Engineer: The target is 1-acylglycerone phosphate reductase from Sordariomycetes.

Target sequence: MNSLRKSVLITGCSAGGIGGALADAFHAKGYHVFATARNPSKVSPSLSSAANVTVLKLDVLSTESIAAAVESVKSQTGGGLDVLVNNSGGGYTLPALDVSIDESKKLFELNFWAPLTMLQAFAPLLIKTKGCIVNNSSVNAIAPMPLMSCSFLGQ

Starting binder: GFFDFFNNLLPFPVQFFGADADDLPEISDFFDADDVDEVDFDQLVELIEYLKELLEDSDDLPNGLIVMNFVQDENGNLVEASVSVVDFDDN

In silico complex, binder last:
Amino acid sequence: MNSLRKSVLITGCSAGGIGGALADAFHAKGYHVFATARNPSKVSPSLSSAANVTVLKLDVLSTESIAAAVESVKSQTGGGLDVLVNNSGGGYTLPALDVSIDESKKLFELNFWAPLTMLQAFAPLLIKTKGCIVNNSSVNAIAPMPLMSCSFLGQ
Amino acid sequence: GFFDFFNNLLPFPVQFFGADADDLPEISDFFDADDVDEVDFDQLVELIEYLKELLEDSDDLPNGLIVMNFVQDENGNLVEASVSVVDFDDN
Repeated sequence: MNSLRKSVLITGCSAGGIGGALADAFHAKGYHVFATARNPSKVSPSLSSAANVTVLKLDVLSTESIAAAVESVKSQTGGGLDVLVNNSGGGYTLPALDVSIDESKKLFELNFWAPLTMLQAFAPLLIKTKGCIVNNSSVNAIAPMPLMSCSFLGQ
Repeated sequence: GFFDFFNNLLPFPVQFFGADADDLPEISDFFDADDVDEVDFDQLVELIEYLKELLEDSDDLPNGLIVMNFVQDENGNLVEASVSVVDFDDN
């Protein structure tokens, strides 16, 4: 019987970052890797040309972009996803006295709401495989308190 | 405090695997602080696969999902790591 390849989707897979390194590690273990970035051209050439790698444009702040990624994963895996890696978060160095309110709102959206939105969108695929969600964040996203994100499963 | 306020907005149940604290030391072997500055991504993938096998062998959590959280400081050093199982019910 043909064993289905395990799958992983990773946000923030720009070359030279943690997401790209994780994508390489999962690929070396035989996973089908959905390597995603807001700008797909930033994914490394070696990963982009590799077998069993799908490069997707994904903006974790766009529900339309997330829905398109869910459909792409479903069509290529048969409806499951084994691992979701939320790695698109950002931060700023404390104390950041020059941070504008608009930048603070964007940081909160990226670090708090986007991982939750991703989880909610991919949950049916992850439950099917008893999957794993990996959230990678920085202390700048969780301190100082008014700008911190925290986990939220909007129920 | 602020953290209490935000934590009170977290409506998900958190359950460990149907195991006692001894299982936590086994997981922590992947994150032992002797060299917290170095992340071995191959070992992280192996930890994920180990945890999925444990969850797949459990009959107690049919909709359980493994949630791993990693927090890094400004230099990239790992300063917090946690593993939990969330029972993702359809309420």

Analyst: All structures and binding effects here are a model's predictions, plausible guesses rather than measurements.

Engineer: What happens with binder mutations L9F, L55P and E74K?

Analyst: Binder Leu55, in helix 2, touches target Lys130 and hydrogen-bonds to it through the backbone. Leu9 has no steady contact, and Glu74 grazes target Thr93 and Val139. The mutant is predicted to impair binding greatly. The binder shifts, and its Pro55 and Ser58 lose Lys130, possibly because proline distorts the helix.

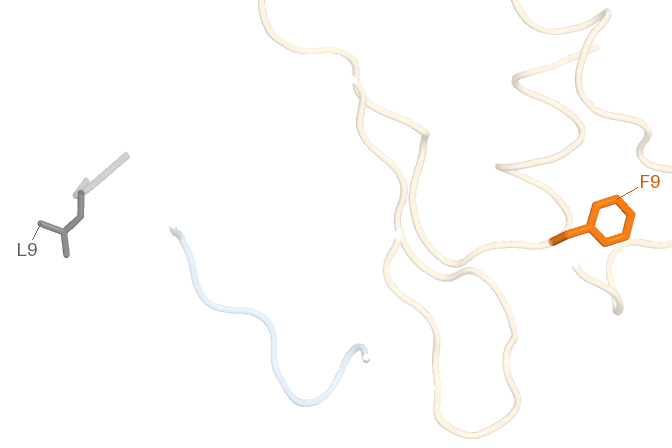
L9F, with no target residue nearby; close-ups show old side chains gray, new ones orange and target residues blue. Only one of the repeated predictions is pictured each time, with dashes for its possible hydrogen bonds; some don't hold up in repeat predictions, and the text doesn't count them.

Engineer: And D42S, G64A and L65I?

Analyst: Binder Leu65, in strand 2, lies against target Leu126, Ile127, Lys130, Gly131 and Ile133; the other two hardly reach the target. This is predicted to improve binding and becomes the parent sequence. Ile65 keeps Leu126 and Ile127, while the shifted binder's Ile48 and Val67 gain target Val134 and Ile133, respectively. Isoleucine's preference for strands may help, though no mutation is isolated.

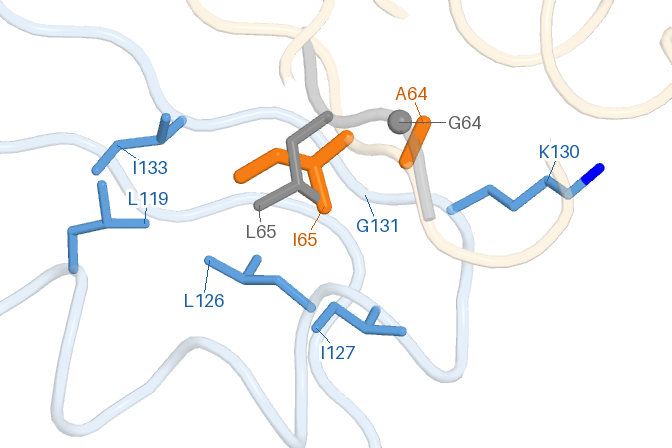
L65I and G64A with target Leu126, Ile127, Lys130 and Ile133.

Engineer: What about D29E, E38G and I66P?

Analyst: Of these, only Ile66 makes steady contact, pairing backbones with target Gly131 and Ile133 and touching Cys132. The prediction is impaired binding. Pro66 loses the Gly131 bond, probably because proline has no amide hydrogen to donate.

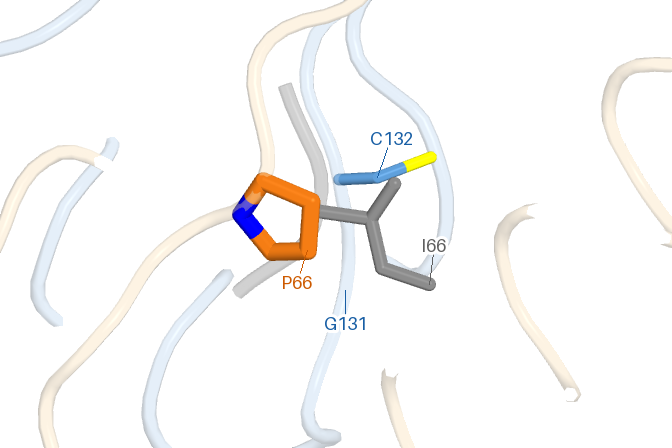
I66P with target Gly131 and Cys132.

Engineer: How do V36L and F41L fare?

Analyst: Both original residues touch target Ile18, and Phe41 also meets Ala21 and Leu22. Predicted binding is about the same. Leu41 loses Ile18 but Leu36 retains it, so this hydrophobic patch presumably stays covered. Neither mutation is kept.

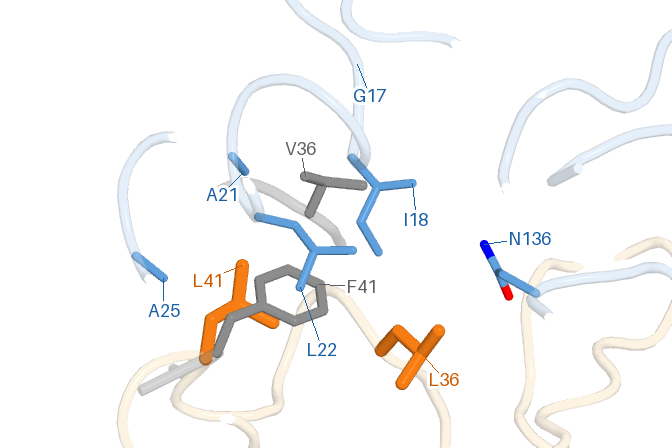
F41L and V36L with target Ile18, Ala21 and Leu22.

Engineer: And S42W, E49N and I66F?

Analyst: Binder Ser42 grazes target Ala25 and Lys29, Glu49 hydrogen-bonds to target Tyr31, and Ile66 pairs with the target strand. Together the mutations are predicted to impair binding. Trp42 meets target Lys29, Asn49 bonds to target Lys6 and Tyr31, and Phe66 stays paired. However, the binder moves and its Val67 loses target Ile133, perhaps to accommodate the added bulk.

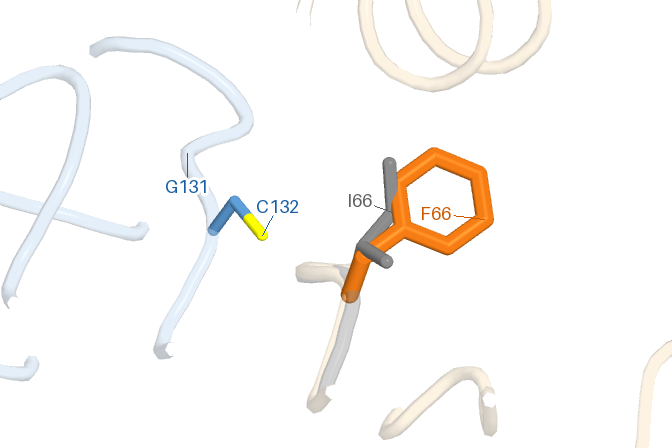
I66F with target Gly131 and Cys132.

Engineer: What do K52M and V86L do?

Analyst: Binder Lys52, in helix 2, forms a salt bridge with target Asp82 and bonds to the backbone of Thr129 and Lys130. Val86, in strand 3, touches target Phe152 and Leu153. Binding is predicted to improve, making this the parent sequence. Met52 nestles against target Val83, Gly131 and Cys132, while Leu86 only brushes target Leu119. Nonpolar packing may suit this spot better than lysine's charge, although either mutation could contribute.

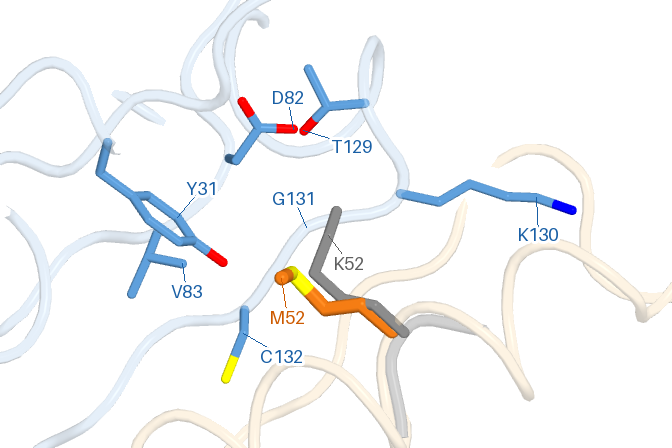
K52M with target Asp82, Val83, Gly131 and Cys132.

Engineer: What about I66V, F70I and Q72T?

Analyst: All three positions pair backbones with the target stretch from Gly131 to Val139; Ile66 also touches target Cys132, and Phe70 target Val134. This mutant is predicted to improve binding and is carried forward. The pairing holds, Ile70 and Thr72 both rest against target Asn136, and Thr72 hydrogen-bonds to it. These compact, beta-branched residues probably favor the strand's shape.

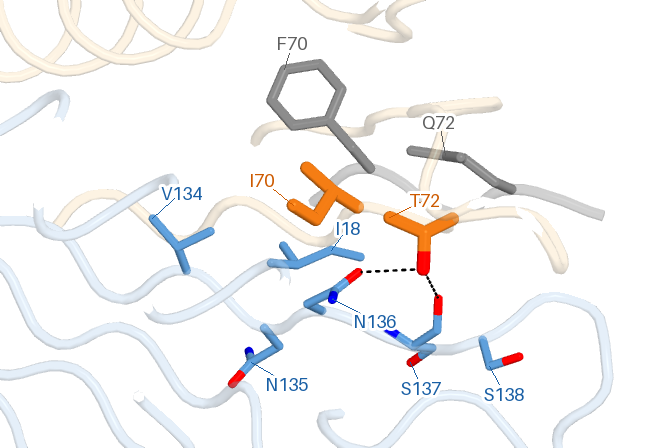
Q72T and F70I with target Val134, Asn136 and Ser137.

Engineer: And G1S, L24F and V45I?

Analyst: Binder Val45 sits against target Ala25, Phe26 and Lys29; the two loop residues lack steady contacts. Predicted binding hardly changes, so the parent sequence stays. Ile45 has the same neighbors, suggesting room for a slightly larger side chain.

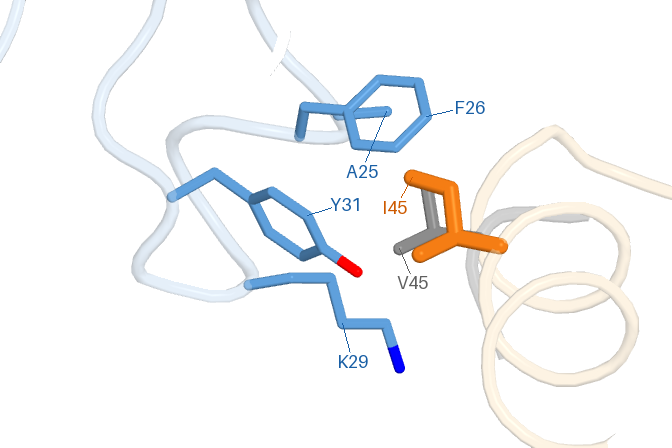
V45I with target Ala25, Phe26 and Lys29.

Engineer: How about I48N, P62E and T72R?

Analyst: Binder Ile48 covers target Cys132 and Val134, Pro62 skims target Lys130, and Thr72 engages target Asn136. A large impairment of binding is predicted. Asn48 touches target Val83 and Cys132, but both it and binder Ile70 lose Val134. Arg72 keeps its hydrogen bonds without the close fit against Asn136. Placing a polar amide in a hydrophobic patch is one likely cost.

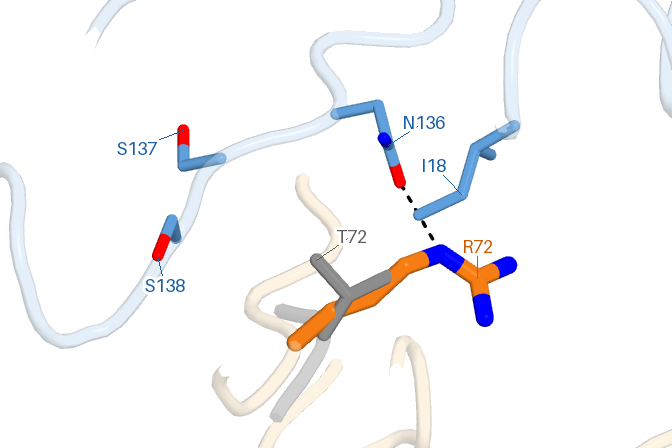
T72R with target Ile18, Asn136 and Ser137.

Engineer: What comes of V45I, E56D and V71T?

Analyst: Binder Val45 faces the target helix around Phe26, Glu56 grazes target Thr129 and Lys130, and Val71 touches target Val139. The mutant is predicted to be neutral and is set aside. Ile45 and Thr71 keep those contacts, plausibly because each resembles valine in shape.

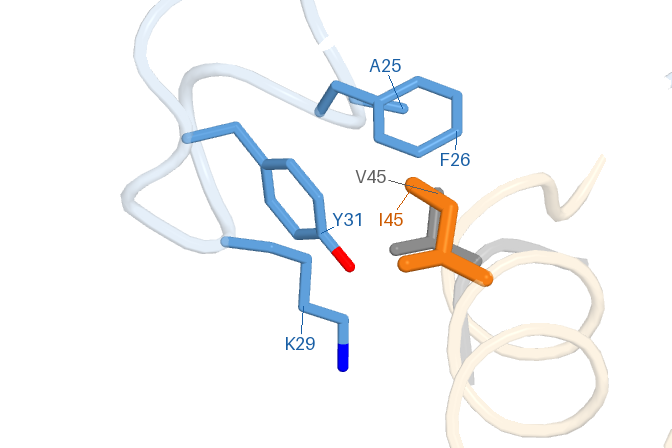
V45I with target Ala25, Phe26, Lys29 and Tyr31.

Engineer: And E49D, S84N and L86Y?

Analyst: Binder Glu49 bonds to target Tyr31, Leu86 brushes target Leu119, and Ser84 has no steady partner. Binding is expected to stay level, leaving the parent sequence in place. Asp49 keeps Tyr31 and adds a salt bridge to target Lys6, while Tyr86 loses contact. Water may compete with that bridge, limiting its value.

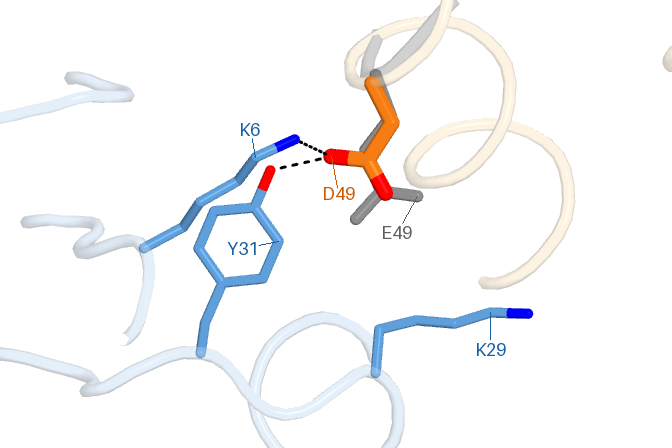
E49D with target Lys6, Lys29 and Tyr31.

Engineer: What about E46A, E56K and L61M?

Analyst: Binder Glu46 forms a salt bridge with target Lys29. Glu56 grazes target Lys130, which Leu61 bonds through its backbone. No real change in binding is predicted, and the parent sequence remains. Met61 keeps its bond and Lys56 leans on Lys130. Ala46 gives up the bridge, suggesting that it is dispensable.

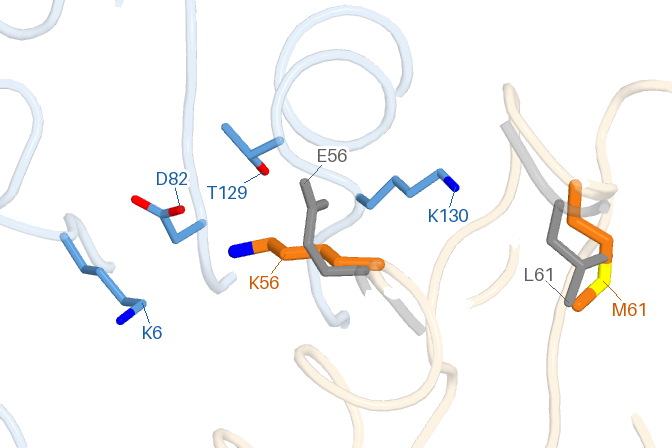
E56K and L61M with target Asp82, Thr129 and Lys130.

Engineer: What if E49D and V71T are combined?

Analyst: Binder Glu49 and Val71 contact target Tyr31 and Val139, respectively. The pair is predicted to leave binding much as it is, and is not adopted. Both contacts survive, and the added bridge to target Lys6 again seems to matter little.

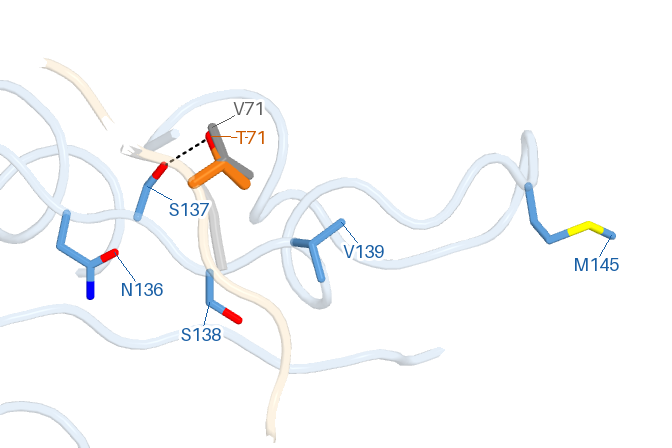
V71T with target Ser137, Val139 and Met145.

Engineer: How do N69D, I70F and L86V fare?

Analyst: Binder Asn69 bonds to target Asn135 and touches Met145, Ile70 covers target Val134 and Asn136, and Leu86 skims target Leu119. These mutations are predicted to impair binding. Asp69 loses Met145, Phe70 loses Asn136, and Val86 has no steady contact. Binder Thr72 also loses its Asn136 bond. The new charge or the ring may disturb the strand's fit.

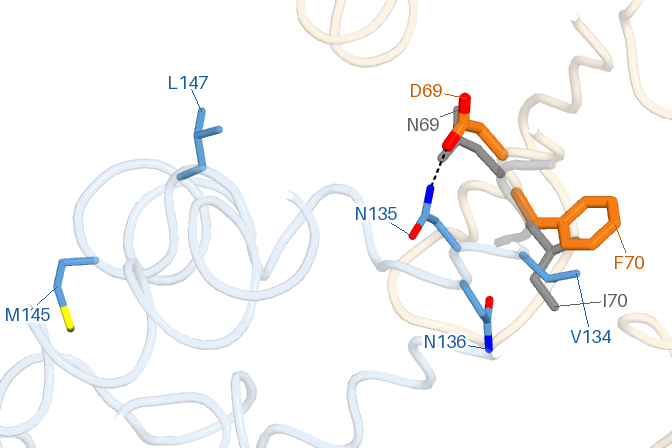
I70F and N69D with target Val134, Asn135, Asn136 and Met145.

Engineer: And V45I with E49D?

Analyst: Binder Val45 meets target Ala25, Phe26 and Lys29, and Glu49 meets target Tyr31. Predicted binding is essentially unchanged. Those contacts persist, and new links from binder Asp49 to target Lys6 and binder Ser42 to target Lys29 apparently add little.

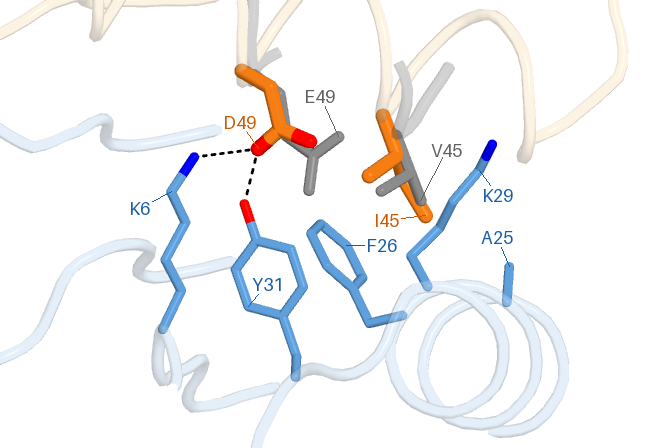
V45I and E49D with target Lys6, Phe26, Lys29 and Tyr31.

Engineer: Which design is best overall?

Analyst: The one carrying D42S, K52M, G64A, L65I, I66V, F70I, Q72T and V86L. It is predicted to bind far better than the start, with a confidently modelled interface.

Final binder: GFFDFFNNLLPFPVQFFGADADDLPEISDFFDADDVDEVDFSQLVELIEYLMELLEDSDDLPNAIVVMNIVTDENGNLVEASVSVLDFDDN

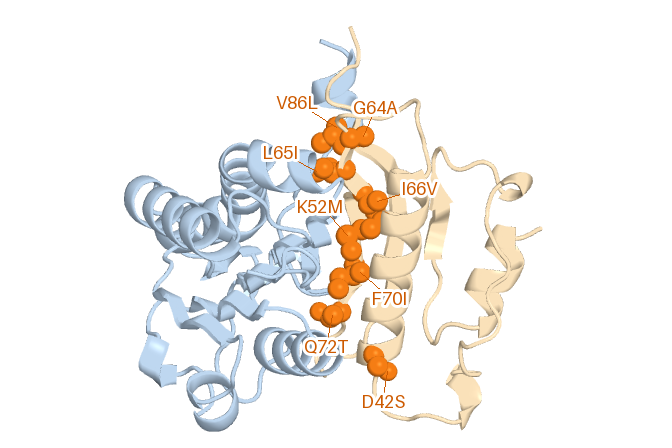
The final complex, with the target pale blue, the binder pale orange and mutated side chains as orange spheres.

Engineer: So what does this target want from a binder?

Analyst: The predictions favor a binder strand whose residues 66, 68, 70 and 72 pair backbones with target Gly131 through Val139. Beta-branched side chains suit it, with isoleucine at 65 and 70, valine at 66 and threonine at 72, alongside the retained Met68 and Asn69.

They also favor a nonpolar face on binder helix 2: positions 41 and 45 against the target helix, Ile48 and Met52 around target Cys132, and Leu55 by target Lys130. Peripheral salt bridges appear to count for little.

Avoid proline at binder positions 55 and 66, a polar residue at 48, aromatic rings at 66 and 70, and charge at 69 and 72. Each warning is an inference, since those mutations all come with others.